The target is a PNPLA domain-containing protein from a Chloroflexota bacterium.

Target sequence: MTPVLFFSRLRTYLKTMAWVAAPQGKIFGDSVYIVSKIPIEQIAAYRPPVAFIVDGGAAIDNNHPGLIQQSFSISIFVQNVQDHMGESVMLGANRAAGTSEGAGLLDIEEEMINQIIDVTVLTTKVMLVEKGLPSATVARGNNPAVFRTIKFSVLLSLY

Starting minibinder sequence: MRRRRRRRMTEEELKAEFEEFVKEMAKEAKENQKGQLKNYSSSEDFIADAMKNFPEFKRDYYS

Structure prediction before any mutation:
Amino acid sequence: MTPVLFFSRLRTYLKTMAWVAAPQGKIFGDSVYIVSKIPIEQIAAYRPPVAFIVDGGAAIDNNHPGLIQQSFSISIFVQNVQDHMGESVMLGANRAAGTSEGAGLLDIEEEMINQIIDVTVLTTKVMLVEKGLPSATVARGNNPAVFRTIKFSVLLSLY
Amino acid sequence: MRRRRRRRMTEEELKAEFEEFVKEMAKEAKENQKGQLKNYSSSEDFIADAMKNFPEFKRDYYS
């Protein structure tokens, strides 16, 4: 599978990704984008929770010609209104199981990571590489917001 | 390999490949009880909804 097909399929996979718990609402819905750079300066135009897929570069696998080790990241932006102390952006507020409304970063990222690393439909096992530290940003209505980058790796083909 | 690269797929070939991917998503969600299918009356309804993403998939491929 080529990088173009992989990233386009990953975007569709994330758009269809749903909470395992009932009522199993979509985690991101249409708020999934493939970008060359995280659009920090335009972040107010995006509806949280939103996922940004970023190409992390590729390395030739010298032991397996015709294969590349593709790095990528998924950056999650979360904001909860009425979060006076910043706790609910991490943990959630008024959380209903199986919805993203009121969900915090920790629940969203865990659900996404588990559904990515267990997937076989992407044809090659996606590996979790690392989680970055959360970054706060000012967003819609000056409520606390958090941004976290999760790094992955996948083995792809040139053809 | 005597050719430098594979020819690009036609739109018909690309749509068939994307539909196969969407069908595999539906199968995996059903077998592993992932949440993706419980929002839909059937696998066909899931597939139809996911296929709404084909225009952007095509746009990425041919860009």

All structures and binding effects here are computed predictions rather than lab measurements.

## Two phenylalanines and a lysine

How do F18V, K38R and F57Y affect the starting binder, our first baseline? The variant probably underperforms it by a wide margin.

In the baseline, binder F18 rests on target T12, binder K38 on target Q24, and binder F57 on target L5, S8 and R9. The variant has no reliable pose, so its contacts are unknown. Shrinking one ring and adding a hydroxyl to the other may disturb packing on both binder helices.

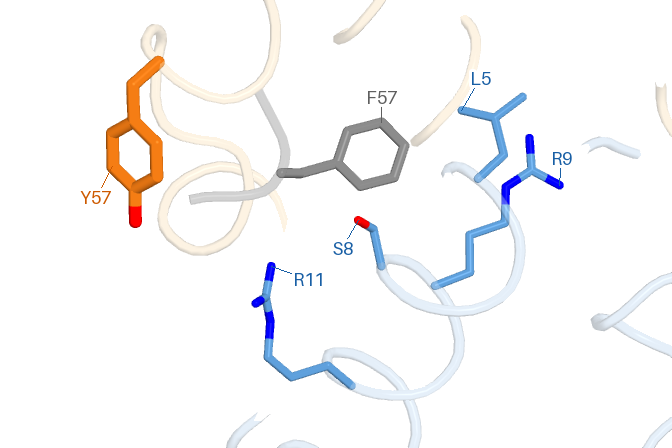
F57Y overlaid on the baseline pose, with the old side chain gray, the new one orange, and target L5, S8, R9 and R11 blue. The close-ups each come from a single predicted structure, whose polar contacts are dashed; the text follows the consensus of the predictions, so the two can differ.

## Polar positions 36 and 60

Is binding lost with Q36L and D60K? Yes, predicted binding declines sharply.

Binder Q36, in a loop, hydrogen-bonds to target T16. Binder D60, on helix 2, hydrogen-bonds to target S8 and forms a salt bridge with target R11. Lysine there could repel the arginine, but the variant cannot be placed well enough to check.

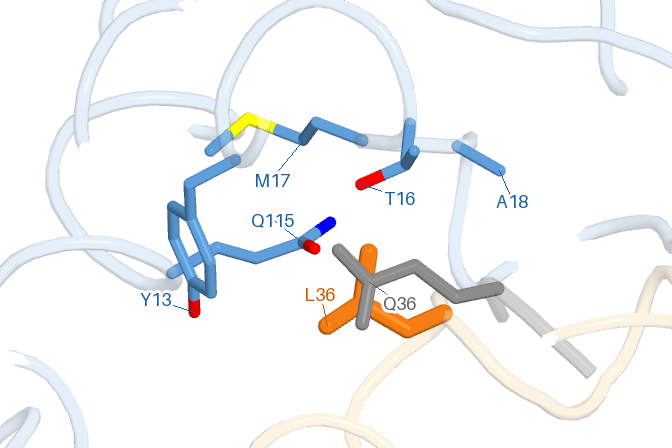
Q36L beside target Y13, T16, M17 and A18.

## Positions 18, 38 and 61

How would you describe the impact of F18V, K38L and Y61R on binding? Strongly negative, according to the prediction.

Binder Y61 lies against target L5, a nonpolar partner that presumably suits a ring better than a charged arginine. The side chains meeting target T12 and Q24 change too, and no dependable complex emerges to show which matters most.

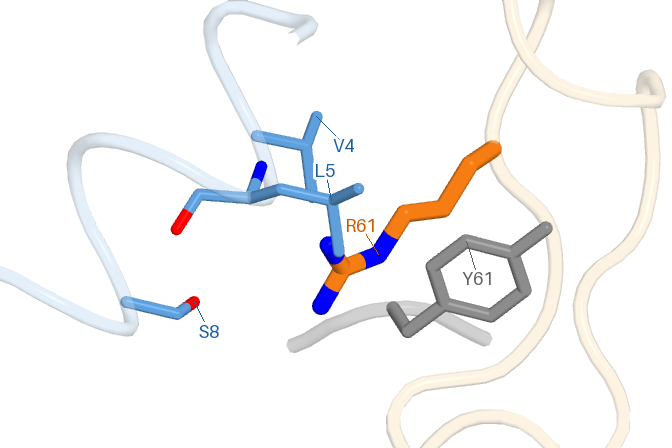
Y61R overlaid on the baseline pose, near target V4, L5 and S8.

## Both helices and a loop

If we swap in F21S, K34I and A50V, does the binder hold on any differently? Yes, it is predicted to lose much of its hold.

Binder F21, on helix 1, nestles among target R9, T12, V121 and L122, while binder K34 and A50 only graze the surface. Serine cannot fill the space of a phenyl ring, making F21S the natural suspect, although the variant's pose is uncertain.

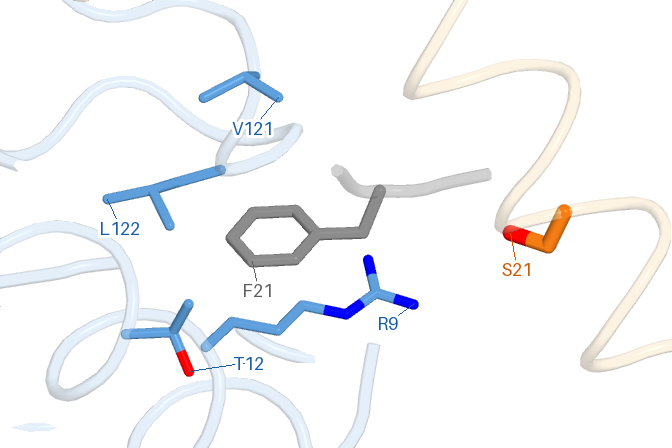
F21S overlaid on the baseline pose, among target R9, T12, V121 and L122.

## Nonpolar positions 22 and 57

Should we expect the variant with V22L and F57M to keep, gain or lose binding? It is predicted to gain a great deal.

Binder V22 has no lasting target contact, while leucine just reaches target T12. Binder M57 covers target L5, S8 and R9 as the ring did, and its flexible chain may fit that helix more comfortably. Neither substitution is tested alone, so we cannot divide the credit.

Elsewhere, binder R6 and K38 gain contacts with target Y159 and V20, while binder M25 and N39 lose theirs with target V121 and Q24. Both substitutions carry forward into the new baseline.

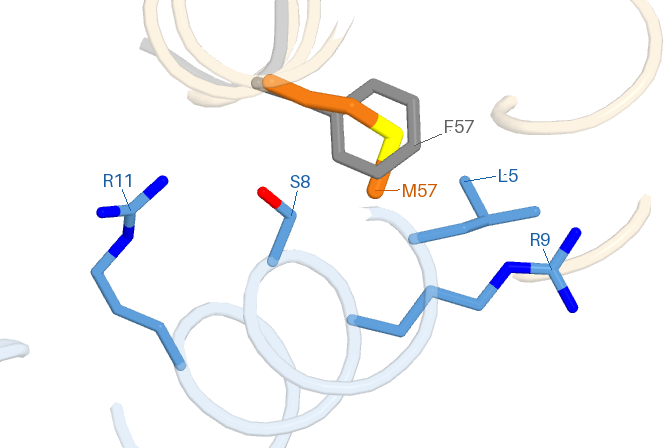
F57M against target L5, S8, R9 and R11.

## Where helix 1 meets the loop

Does the variant with N32K, K34L and Q36L bind more tightly than this baseline? No, predicted binding is far weaker.

Binder K32 gains a hydrogen bond to the backbone of target D118, and binder L34 only brushes target Y13. At binder position 36, packing shifts from target T16 to Y13 and M17. Helix 1 gains some packing, but binder R6 and M57 come away from target Y159 and L5, which may outweigh the gains.

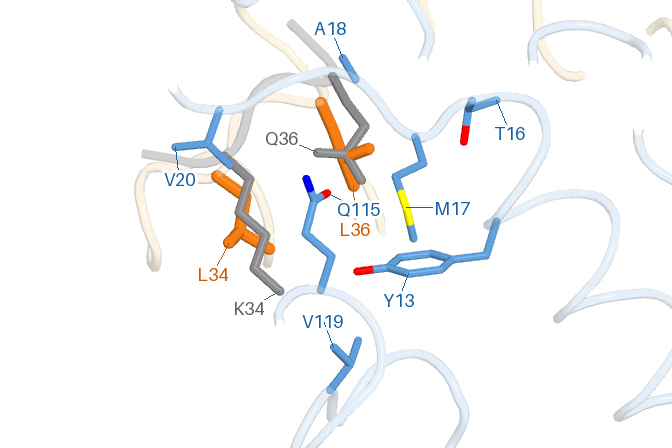
Q36L and K34L near target Y13, T16, M17 and V119.

## Positions 6 and 36

How does the binder fare with R6G and Q36L? It probably falls far short of the baseline.

Binder R6 leans on target Y159 and hydrogen-bonds to its backbone, and glycine does neither. Binder L36 keeps the packing on target T16. Other contacts come and go, with binder M57 again leaving target L5. Losing the arginine's tether is a plausible contributor.

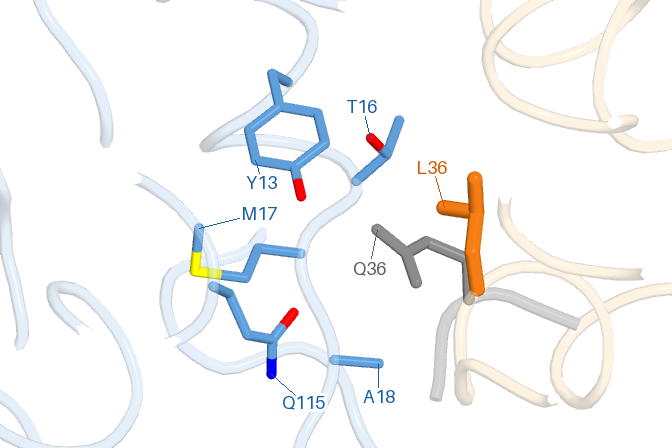
Q36L with target Y13, T16, M17 and Q115.

## Aromatic rings in the loops

Is binding lost with R6F, Q33S and G35F? Yes, modelled binding drops steeply.

Binder F35 reaches target Y13, and binder S33 skims target V20 as glutamine did. However, binder F6 loses target Y159, binder Q36 stops packing on target T16, and binder K38 loses its hydrogen bond to target V20. Replacing a flexible glycine with a bulky ring may reshape the loop.

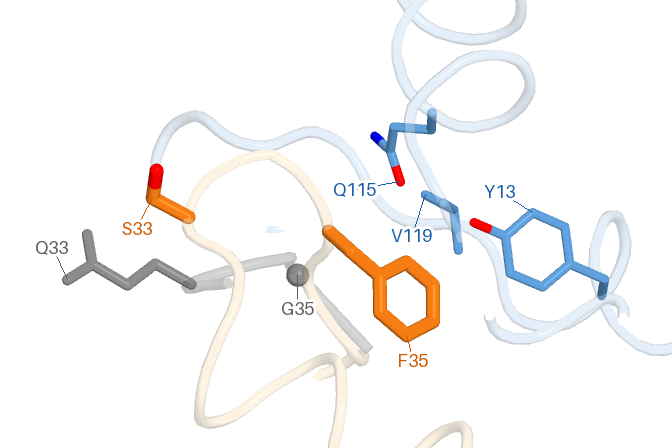
G35F and Q33S, with the baseline binder overlaid on the variant's pose, near target Y13, Q115 and V119.

## Proline in the loop

What impact do R2S, Q36P and I47V have on binding? A large negative one is predicted.

Binder P36 still rests on target T16, binder S2 gives up only a faint touch on target Y159, and binder position 47 stays off the interface. The contacts do not explain the drop, though proline might restrict the loop's shape.

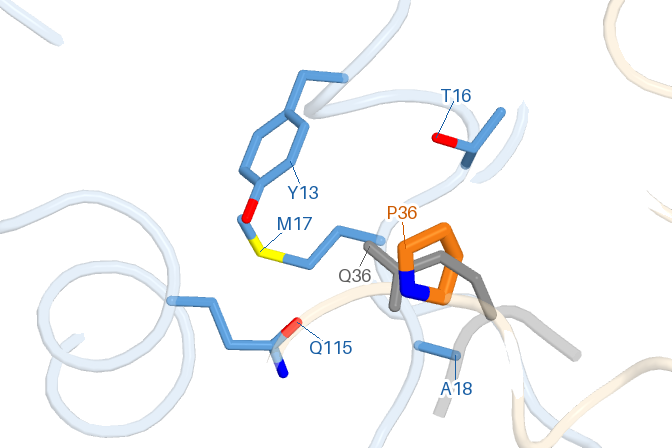
Q36P beside target Y13, T16, M17 and A18.

## The rings of helix 1

With F18Y and F21L swapped in, does the binder's grip change? Yes, it is expected to loosen greatly.

Binder Y18 keeps its packing on target T12 and adds a hydrogen bond. Binder L21 retains target R9 and V121 but no longer reaches T12 or L122, and binder R6 and M57 lose packing too. As with F21S, the result suggests that this site prefers a full ring.

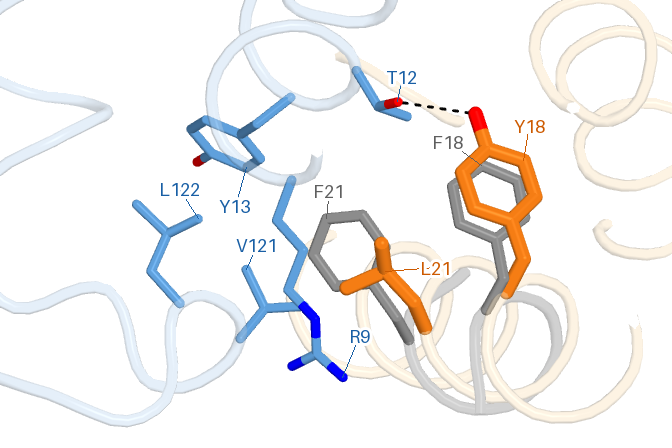
F21L and F18Y among target R9, T12, V121 and L122.

## The chain ends and position 53

Is the variant with R2S, N53L and S63Q likely to keep, gain or lose binding? It is predicted to keep about the same binding.

Binder N53 sits on target T12, whereas leucine lies against target K15, whose long carbon chain can accommodate a nonpolar neighbour. Binder positions 2 and 63 have little or no target contact either way. The substitutions appear tolerated, but none carries forward.

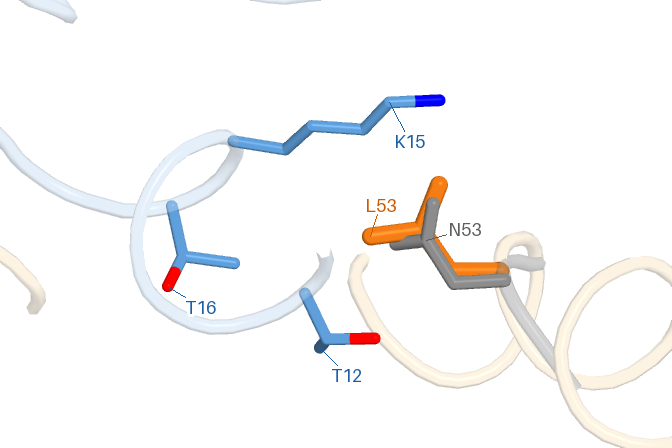
N53L near target T12, K15 and T16.

## Positions 17, 39 and 50

Do E17I, N39V and A50S make binding tighter than in the baseline? No, computed binding is much weaker.

Binder E17 forms a salt bridge with target R9, which isoleucine cannot do. Binder N39 and A50 make only glancing contacts. The missing charge is a reasonable explanation, but there is no trustworthy pose to confirm it.

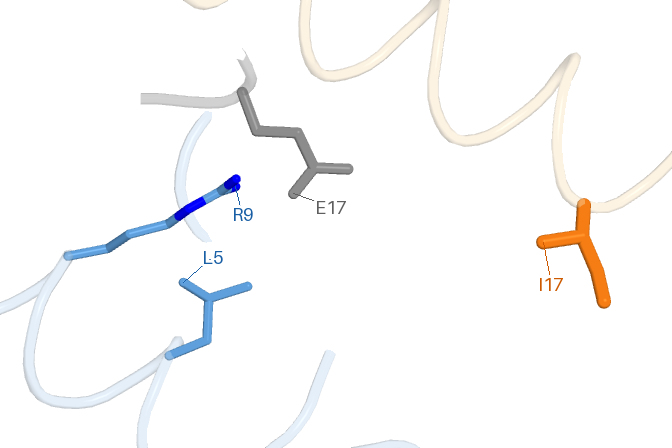
E17I overlaid on the baseline pose, beside target L5 and R9.

## Returning to 18 and 57

How does the variant with F18M and M57H compare with the baseline? It probably performs far worse.

Binder F18 covers target T12, and binder M57 covers target L5, S8 and R9. Histidine is more polar and less flexible than methionine, so it may fit poorly. The variant's placement is unresolved, and losing the ring at 18 could matter as much.

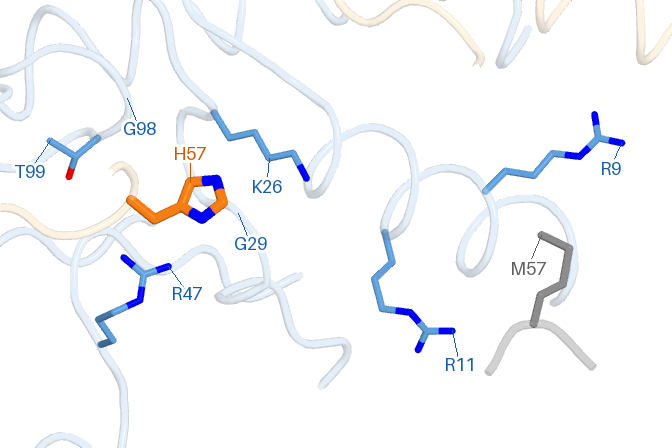
M57H overlaid on the baseline pose, with target residues including R9, R11 and K26.

## Proline in helix 2

Do L22I and E56P cost binding? Yes, a large decline is predicted.

Binder E56 forms salt bridges with target R11 and K15, while binder L22 is at the edge of target T12. Proline removes the charge and tends to break helices, either of which could explain why no convincing complex emerges.

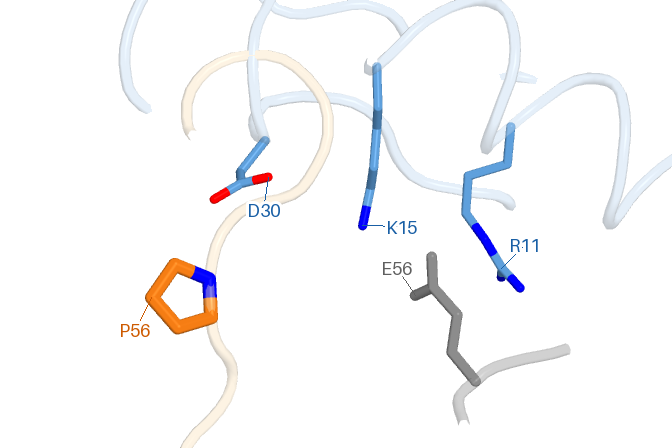
E56P overlaid on the baseline pose, near target R11, K15 and D30.

## Aspartate and two leucines

What is the impact of E17D, K34L and Q36L on binding? Negligible, the prediction suggests, so the baseline stays.

The shorter binder D17 preserves the salt bridge with target R9. Binder L34 settles onto target V119, which lysine only grazed, while binder L36 eases off target T16. These shifts may cancel. Q36L, previously seen only in much poorer variants, can evidently be tolerated in some combinations.

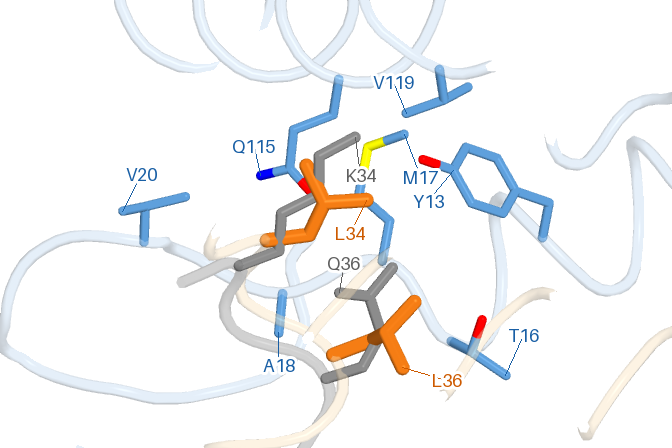
K34L and Q36L near target Y13, T16, A18 and V119.

## Aspartate, leucine and glycine

If we swap in E17D, K34L and N39G, does the binder hold the target differently? Yes, it is predicted to hold on better.

Binder D17 still pairs with target R9, and binder positions 34 and 39 remain peripheral. Binder E28 gains packing on target T120.

This variant differs from the previous one only in keeping Q36 and adding G39, so its edge over that one comes from either or both. Glycine may let the loop relax, though the contacts do not show that. All three substitutions join V22L and F57M in the baseline.

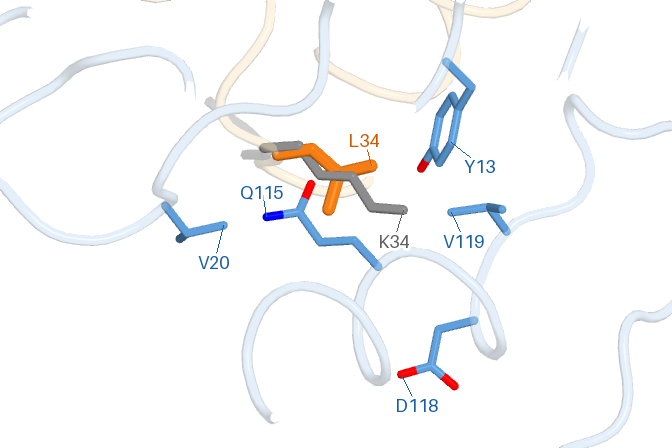
K34L near target Y13, V20, Q115 and V119.

## Positions 24, 34 and 35

Would E24H, L34E and G35A keep, gain or lose binding? The variant is expected to lose a lot.

Binder H24 and A35 turn light touches into packing on target V121 and A18, while binder E34 loses contact. Binder M25 leaves target T16, and binder E28 loses both its packing on target V119 and its hydrogen bond to the target T120 backbone. These indirect losses may outweigh the local gains.

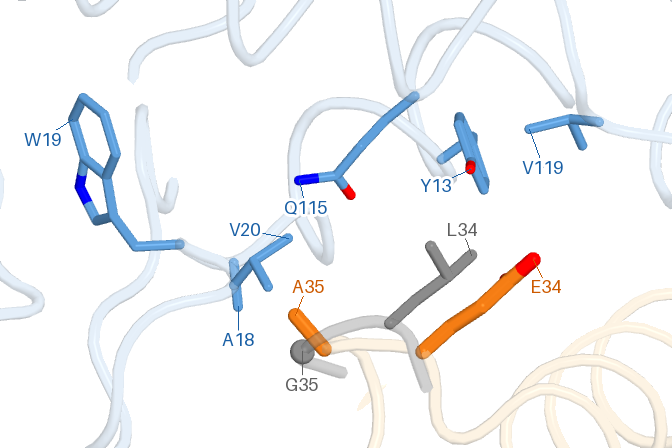
G35A and L34E near target Y13, A18, V20 and V119.

## Three acidic positions

Does the variant with D17E, E28L and E56A bind more tightly than the baseline? No, predicted binding is weaker.

Binder E17 keeps the salt bridge with target R9. Binder L28 lies against target V119 and V121 but lacks glutamate's hydrogen bonds to target T120 and V121. Binder A56 gives up the salt bridges with target R11 and K15. Extra packing from binder R4, F21 and D60 apparently does not compensate.

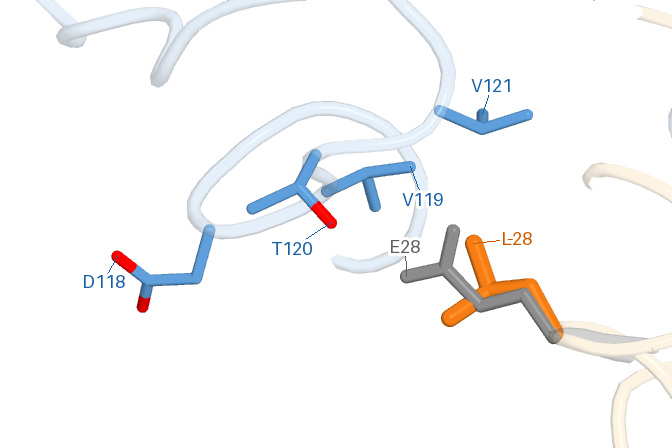
E28L beside target D118, V119, T120 and V121.

## What this target wants

The best design carries E17D, V22L, K34L, N39G and F57M. It has a confidently modelled interface and is predicted to be far better than the start.

Final sequence: MRRRRRRRMTEEELKADFEEFLKEMAKEAKENQLGQLKGYSSSEDFIADAMKNFPEMKRDYYS

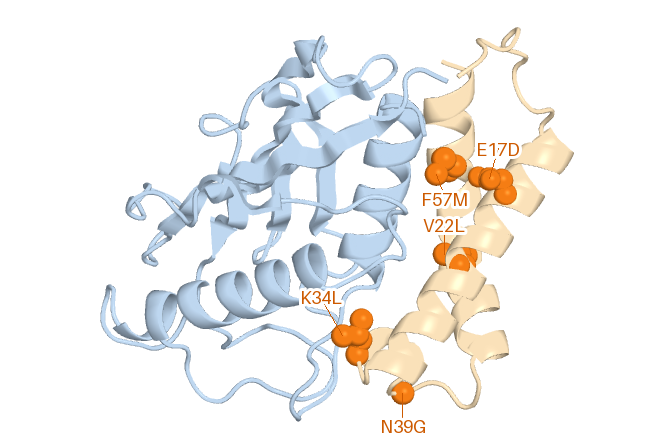
The final complex, with the target pale blue, the binder pale orange, and side chains that differ from the start as orange spheres.

The predictions favor a nonpolar face spread over both binder helices. Binder F18, F21 and M25 cover the patch around target R9, T12, Y13 and V121, with binder F46 on target T16 and binder M57 and Y61 around target L5. Phenylalanine looks preferable at binder positions 18 and 21, and the largest gain comes with leucine at 22 and methionine at 57 together.

Around that face, they favor acidic side chains: binder D17 for target R9, binder D49 for target K26, binder E56 for target R11 and K15, and binder D60 for target R11. Binder E28 supplies hydrogen bonds to the target loop at T120 and V121. In the binder's own loops, the favored combination is R6, L34, G35, Q36, K38 and G39.

The predictions argue against shrinking the central rings, removing or reversing those acidic charges, placing proline at binder position 36 or 56, and enlarging binder G35. Since every variant combines substitutions, these preferences remain inferences. They also favor judging the whole interface, because a new contact at the substituted position often comes with losses elsewhere.